Mutating a nanobody against a Halomonas Fis family regulator

The surface this nanobody covers, on a Fis family transcriptional regulator from Halomonas, is a beta strand together with the helices and loops around it. Every structure and binding effect described here is computed, and none has been measured at the bench.

The target sequence is: MTAKEHGKIERKLVATLTHACEKAKYQLPGFEWLTHRVDYQHFPQSLVVTWVFDTSANLSKALNSNAKQLMLELTATVLYESDIVIDDIAQHVDFDSEQACLRTHNGDWKRRLRLTTTRH

The starting nanobody is: EVQLVESGGGLVQPGGSLRLSCAASGRLSSLDATAWYRQAPGKGRELVAGIYGGGITVYADSVKGRFTISRDNAKNTLYLQMNSLRPEDTAVYYCVARRRPKVVSIASLEELYGYWGQGTLVTVSS

Backbone model:
Amino acid sequence: MTAKEHGKIERKLVATLTHACEKAKYQLPGFEWLTHRVDYQHFPQSLVVTWVFDTSANLSKALNSNAKQLMLELTATVLYESDIVIDDIAQHVDFDSEQACLRTHNGDWKRRLRLTTTRH
Amino acid sequence: EVQLVESGGGLVQPGGSLRLSCAASGRLSSLDATAWYRQAPGKGRELVAGIYGGGITVYADSVKGRFTISRDNAKNTLYLQMNSLRPEDTAVYYCVARRRPKVVSIASLEELYGYWGQGTLVTVSS
Repeated sequence: MTAKEHGKIERKLVATLTHACEKAKYQLPGFEWLTHRVDYQHFPQSLVVTWVFDTSANLSKALNSNAKQLMLELTATVLYESDIVIDDIAQHVDFDSEQACLRTHNGDWKRRLRLTTTRH
Repeated sequence: EVQLVESGGGLVQPGGSLRLSCAASGRLSSLDATAWYRQAPGKGRELVAGIYGGGITVYADSVKGRFTISRDNAKNTLYLQMNSLRPEDTAVYYCVARRRPKVVSIASLEELYGYWGQGTLVTVSS
């Protein structure tokens, strides 16, 4: 896959994720922002969307409610609309909080998310 | 466009207090998240305290109980009250903000906070 093809995927993915983010912000107490990461040498299996909340308590409430299914469905829709074929949506979605990043990584998201992309 | 200007830094003895102020040129109420970051010499930037949607506050463990973040939307100002200061608190402190919703690729994480002040230096004499 060429760098030009990566750029097209990134632009479409950002556009569709932005729509999902806007749709979700009034339905998910404590939800703050989305990020995604991908290793194009292992695309699409490496693609992960992370839903970031303000506190771990608000994240836990969301994960123990219908909000978890909403986030999975919104992410699945994003991938479908971006022409990204996947097997199991749960393997492409992560959840995190600003509070957790503060406690373990001093708020350094680059370091924290780099560790989650380093496999085995 | 929002501009952020910090003030209130300076030299203080261990155990002392300072209050940092961050004046915004745009409306703070239009920003979904506002925070203070700091950078000590030779170290990376770290989040100190933040105010997120719904008024939820978070604090780094190293400052919890000593620092208080607050926001006065009428004065368009973000504050950081710093008590019981320690030499380890010596750093440049940055006021930061972003609008929501925000989507950021991992390659562009520096864009998470779109607005940064120039910083104010706090020195706690060791």

Numbering runs sequentially along each chain, with no antibody scheme. Each step mutates the current lead, meaning the best design so far.

We begin in the binder's CDR3 with arginine 100 to tyrosine. The arginine only grazes target Lys25. The mutant is predicted to outbind the starting design and becomes the current lead. Tyr100 also just brushes Lys25, so the contacts explain little, though removing a positive charge near a lysine may help.

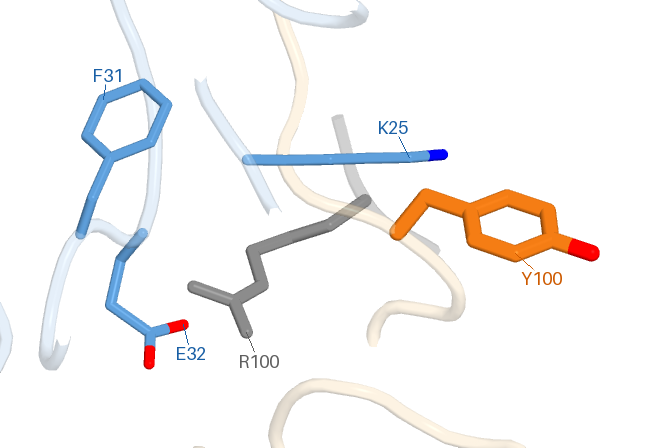
Arginine 100 to tyrosine, with the old side chain gray, the new one orange, and target Lys25, Phe31 and Glu32 blue. Here and below, any dashes link polar atoms that lie close in one sampled model; the discussion ignores those that don't recur across predictions.

Next come isoleucine 56 to aspartate in CDR2 and leucine 112 to phenylalanine in CDR3. Ile56 rests on target Asp54, and Leu112 on target Trp33. Think of the pair as a predicted downgrade to binding; neither is kept. Asp56 hydrogen-bonds to target Asn58 but puts its charge beside Asp54, while Phe112 reaches target Trp109 as well as Trp33. I suspect repulsion between the carboxylates, but the mutations are not tested separately.

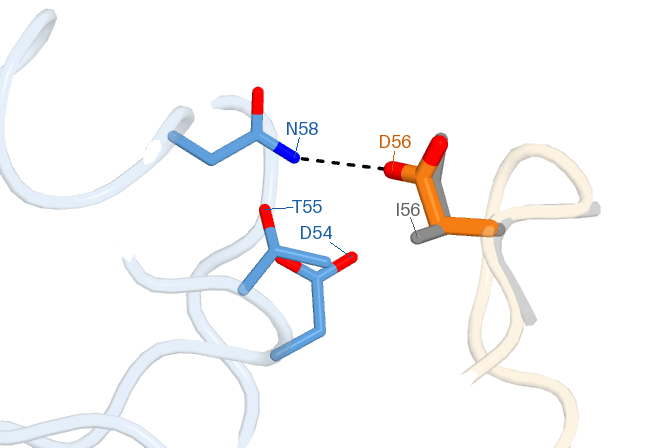
Isoleucine 56 to aspartate, beside target Asp54, Thr55 and Asn58.

Within CDR3, arginine 98 to valine is paired with valine 104 to tyrosine. Arg98 forms a salt bridge with target Glu32, while Val104 lies against target Trp33 and hydrogen-bonds through its backbone to Leu34 and Thr35. With both introduced, the computed verdict is severe impairment, and the lead stands. The nanobody cannot be placed reliably, so there are no new contacts to read. Losing the salt bridge or crowding the strand could each be responsible.

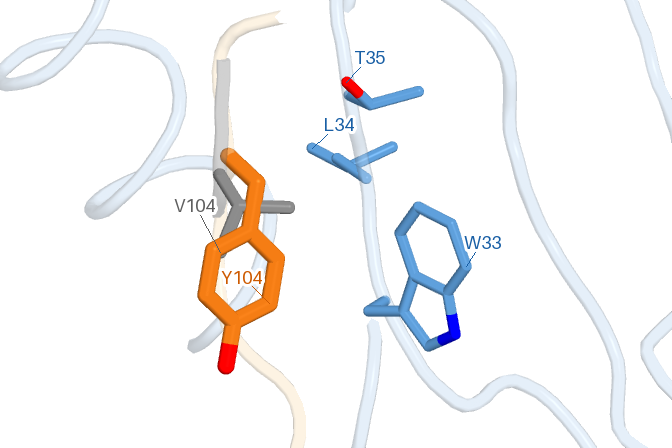
Valine 104 to tyrosine, with target Trp33, Leu34 and Thr35.

Valine 58 to leucine alters a CDR2 residue that touches Leu102 on a target helix. Modelled binding moves upward, and the mutation is carried forward. Leu58 keeps that contact and adds target Glu98 and Gln99, so its extra length probably covers the helix more fully.

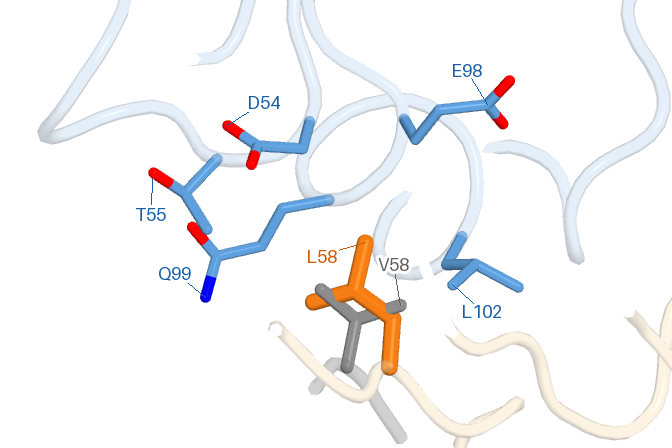
Valine 58 to leucine, with target Glu98, Gln99 and Leu102.

Also in CDR2 is tyrosine 52 to arginine. The ring sits against target Glu32, Asp54 and Glu98. With arginine in place, the prediction is that the binder plausibly holds the target less well, so Tyr52 stays. Arg52 forms salt bridges with both glutamates, but binder Gly53 loses its hydrogen bond to Glu32 and binder Ile56 leaves Asp54. Even on this acidic patch, the ring's fit seems to matter more than an opposite charge.

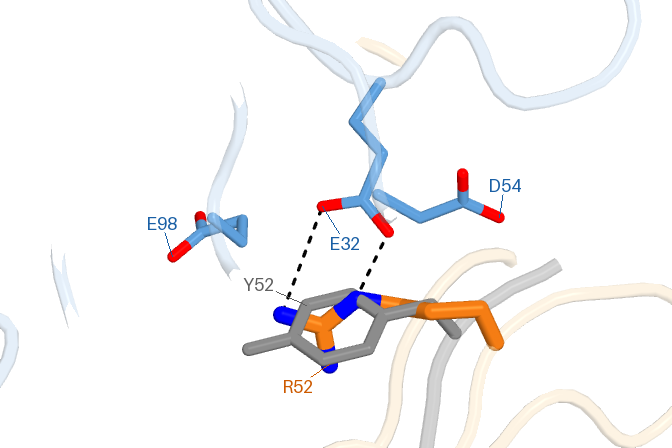
Tyrosine 52 to arginine, among target Glu32, Asp54 and Glu98.

In CDR1, aspartate 32 to glutamate changes an acid lying near the target's own Glu32. From what the model says, this likely has little effect on binding, and the lead is unchanged. The longer side chain remains close to the same target carboxylate, presumably with much the same repulsion.

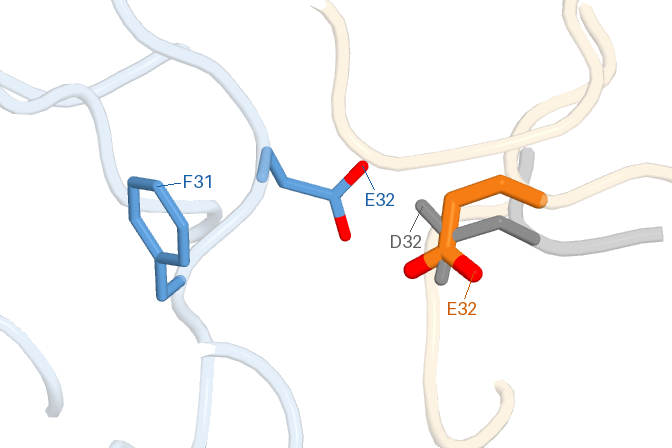
Aspartate 32 to glutamate, near target Phe31 and Glu32.

The following step combines isoleucine 56 to threonine with isoleucine 106 to glycine. Ile56 touches target Asp54; Ile106, in CDR3, pairs its backbone with target His36 and leans on Arg37 and Leu113. This binder is predicted to outbind the current lead, and both mutations are kept. Thr56 adds a hydrogen bond to Asp54. Gly106 gives up the side-chain packing and bonds through its backbone to target Thr35. Nearby, binder Val103 trades target Cys21 for Val14, and binder Ser105 bonds to His36. The loop may settle better along the strand, but neither mutation can take the credit alone.

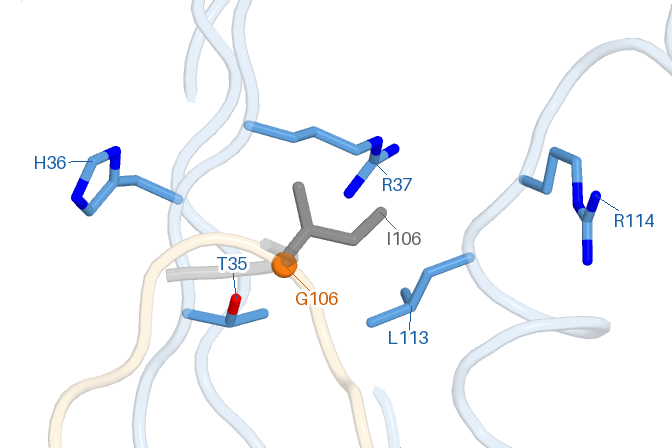
Isoleucine 106 to glycine, with target Thr35, His36, Arg37 and Leu113.

Leucine 58 to histidine replaces the side chain now lying on target Glu98 and Gln99. Consider it a large downgrade in expected binding; Leu58 remains. His58 merely skims target Leu102, and binder Thr56 loses its hold on target Asp54. A flat, polar ring apparently suits this helix less than either aliphatic residue.

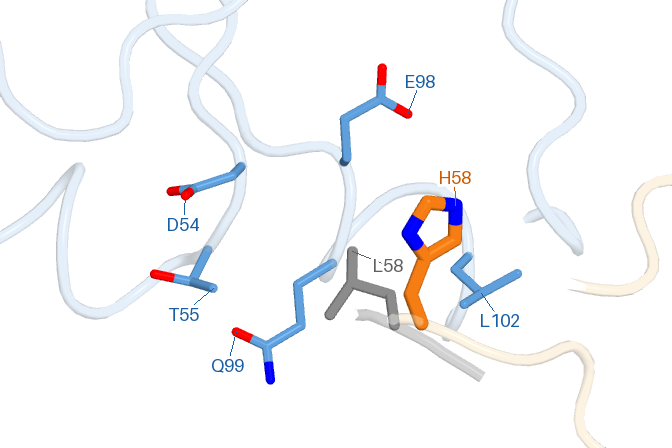
Leucine 58 to histidine, with target Asp54, Glu98, Gln99 and Leu102.

Tyrosine 52 to lysine then comes with alanine 107 to methionine in CDR3. Tyr52 covers target Glu32, Asp54 and Glu98, and Ala107 tucks against target Trp109 and Leu113. If both are introduced, the predicted verdict is heavy impairment, so both are dropped. No trustworthy arrangement of the complex emerges. Loss of the ring and added bulk against the helix are both possible causes.

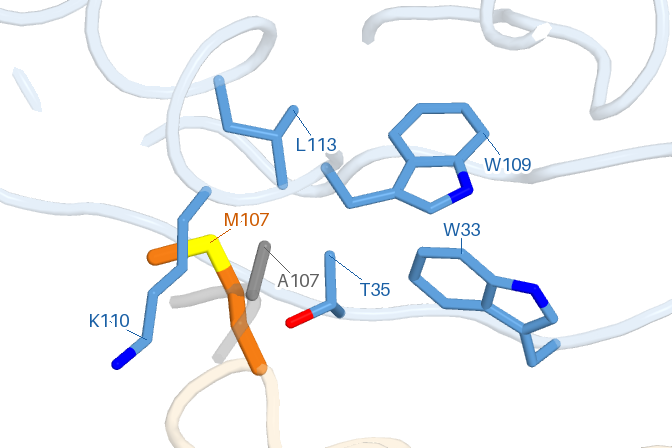
Alanine 107 to methionine, with target Trp33, Trp109 and Leu113.

Arginine 98 to proline changes a residue that now bridges target Glu32 and Glu98 and rests on Trp33. Per the model, binding moves sharply downward, and the lead keeps its arginine. Pro98 makes no lasting contact, the nanobody shifts on the target, and binder Tyr100 and Pro101 lose packing. Proline removes the charge and restricts the backbone, and both may contribute.

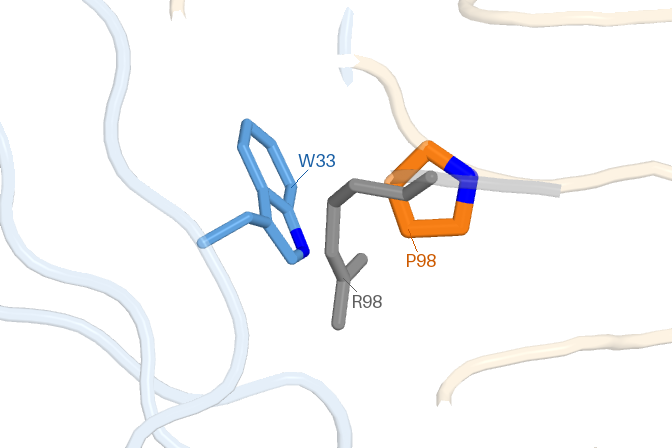
Arginine 98 to proline near target Trp33, with the old binder superimposed on the new pose.

Glycine 53 to leucine adds a side chain where the CDR2 backbone hydrogen-bonds to target Glu32. With it in place, the modelled binder plausibly binds worse, and Gly53 is retained. That hydrogen bond survives, but CDR3 loses contacts with target Trp33, Thr35 and His36. Nothing local explains the result, although glycine may permit a loop shape that leucine resists.

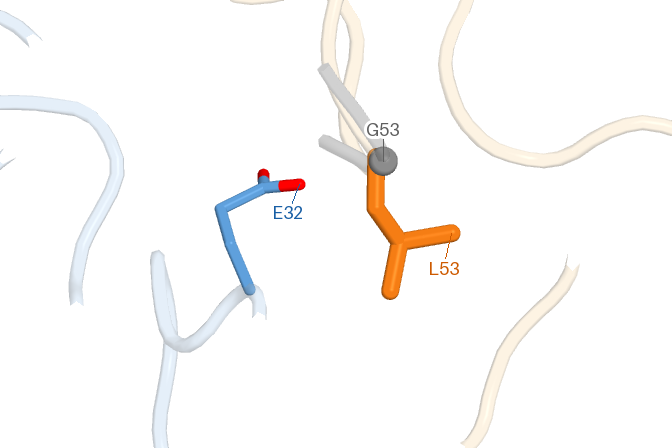
Glycine 53 to leucine, beside target Glu32.

Back in CDR1, we have aspartate 32 to asparagine. In the current lead the aspartate has no persistent target contact. The model says this likely enhances binding, and Asn32 joins the lead. It hydrogen-bonds to target Glu32, while the binder's framework residues Tyr37 and Leu47 gain bonds to the backbone of target Gly107 and Asn106. An amide can donate a hydrogen bond to a carboxylate, which probably gives it the edge over both acids.

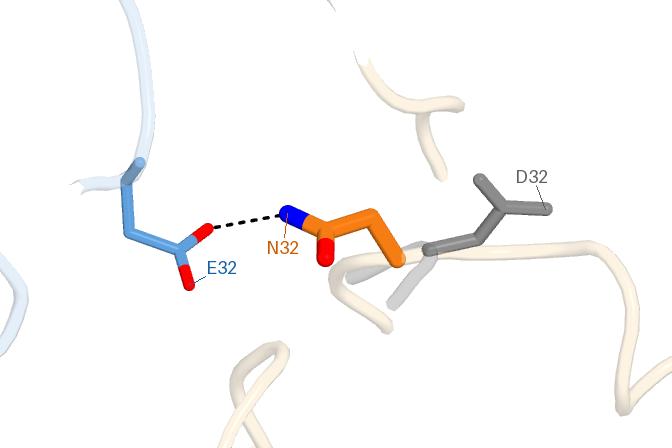
Aspartate 32 to asparagine, beside target Glu32.

Threonine 56 to leucine exchanges a residue that both touches and hydrogen-bonds to target Asp54. The mutant is expected to underperform the current lead and is set aside. Leu56 lies against target Asp54 and Thr55 without that bond, suggesting that a small, neutral donor fits here better than a hydrocarbon.

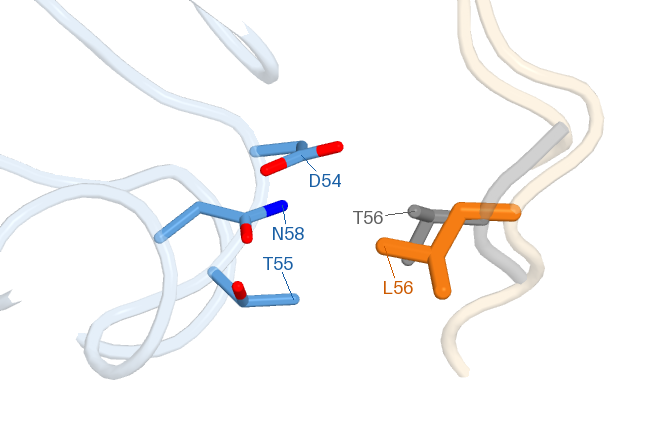
Threonine 56 to leucine, with target Asp54, Thr55 and Asn58.

Asparagine 32 to lysine is tried together with valine 103 to leucine. Asn32 bonds to target Glu32, and Val103 of CDR3 nestles among target Val14, Leu17, Thr18 and Leu34. Think of these as a major downgrade to computed binding, leaving the lead as it was. Lys32 finds no stable partner, Leu103 loses Thr18, and binder Tyr100 loses its bond to the backbone of target Cys21. Leucine may be too large for the pocket, but its effect cannot be separated from the lysine's.

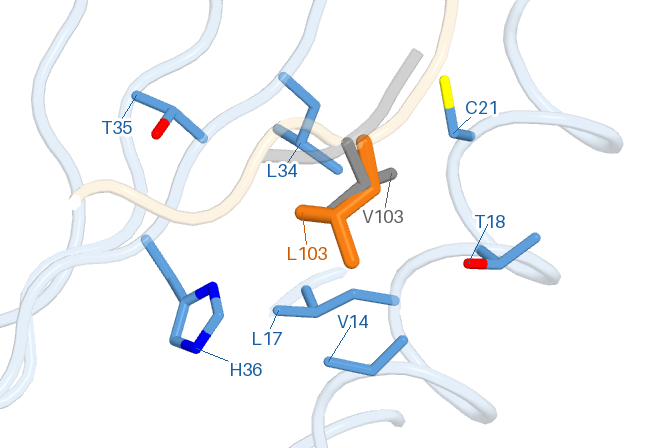
Valine 103 to leucine, among target Val14, Leu17, Thr18 and Leu34.

Valine 104 to phenylalanine revisits the residue that lies on target Trp33 and bonds to Leu34 and Thr35. Once it is introduced, the verdict for predicted binding is marked impairment, so Val104 stays. Phe104 keeps Trp33 and Thr35 but loses the backbone pairing with Leu34, and binder residues 100 to 102 also shed contacts. The ring probably levers the loop off the strand, which would fit the earlier tyrosine variant too.

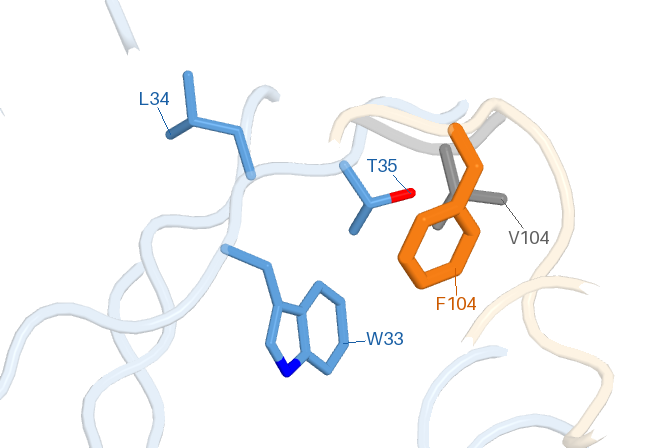
Valine 104 to phenylalanine, with target Trp33, Leu34 and Thr35.

Proline 101 to asparagine falls where CDR3 meets a target helix at Thr18, Cys21 and Glu22. Relative to the current lead, modelled binding moves far downward, and the mutation is discarded. Asn101 holds no consistent contact, and neighbouring Tyr100 loses interactions with target Cys21, Lys25 and Phe31. Proline likely supplies both a packing surface and the stiffness that positions its neighbour.

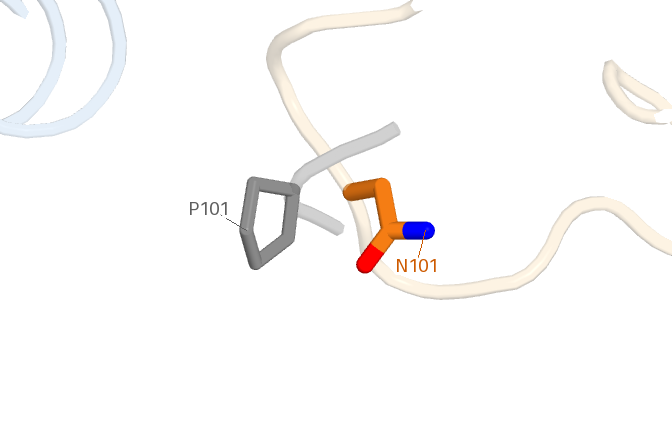
Proline 101 to asparagine, with the old binder superimposed on the new pose and no target residue near enough to draw.

Arginine 98 to glycine removes the side chain that engages target Glu32, Glu98 and Trp33. On this prediction the binder plausibly binds more weakly, and the lead is unchanged. Gly98 has no steady partner, and binder Asn32 loses its bond to target Glu32. Binder Tyr100 picks up target Glu32 and Trp33, which may cushion the loss of the salt bridges.

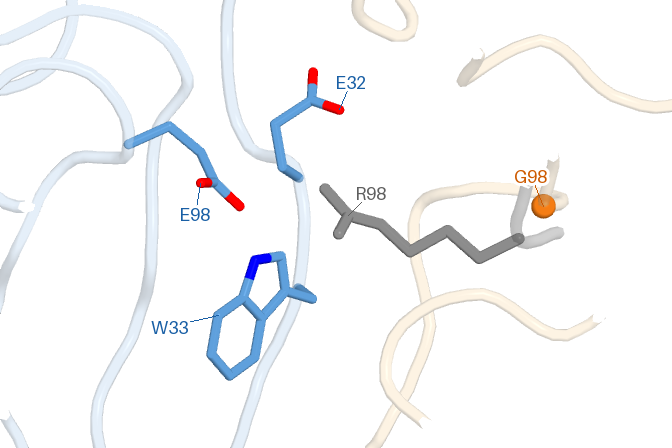
Arginine 98 to glycine, with target Glu32, Trp33 and Glu98.

Arginine 98 to tyrosine starts from those same contacts. According to the model, it likely diminishes binding greatly, and Arg98 is kept. Tyr98 still touches target Trp33 and hydrogen-bonds to Glu32, but the salt bridges are gone. Binder Ser105 also parts from target Glu10, and binder Leu109 from Trp33. Every replacement tried here removes the positive charge, the probable common cause, and a rigid ring may disturb the loop further.

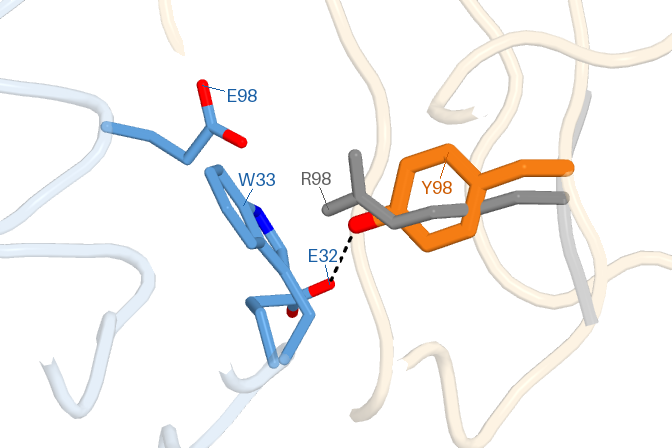
Arginine 98 to tyrosine, with target Glu32, Trp33 and Glu98.

The best design of the series carries aspartate 32 to asparagine, isoleucine 56 to threonine, valine 58 to leucine, arginine 100 to tyrosine and isoleucine 106 to glycine. It is predicted to bind far better than the start, with a confidently modelled interface.

Its sequence is: EVQLVESGGGLVQPGGSLRLSCAASGRLSSLNATAWYRQAPGKGRELVAGIYGGGTTLYADSVKGRFTISRDNAKNTLYLQMNSLRPEDTAVYYCVARRYPKVVSGASLEELYGYWGQGTLVTVSS

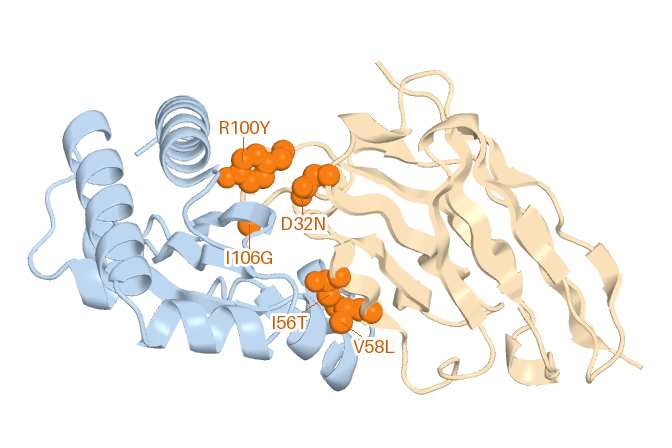
The whole final complex, with the target pale blue, the binder pale orange, and side chains that differ from the start as orange spheres.

The predictions favor a CDR3 whose backbone, at positions 102, 104 and 106, runs closely along target Leu34 to His36. They prefer compact valines at binder positions 103 and 104, with Tyr100 and Pro101 against the adjoining helix and leucines at 109 and 112 over target Trp33. Glycine suits position 106, at least in the company of Thr56.

Over the target's acidic Glu32, Asp54 and Glu98, they favor a binder with arginine at 98, tyrosine at 52, glycine at 53 and neutral hydrogen-bond donors at 32 and 56, with leucine at 58 on the helix. They argue against replacing Arg98 or Pro101, putting an aromatic ring at 104 or histidine at 58, and facing target acids with binder acids. Nor is extra positive charge a shortcut: every variant with arginine or lysine at binder position 52, or lysine at 32, is predicted to bind worse.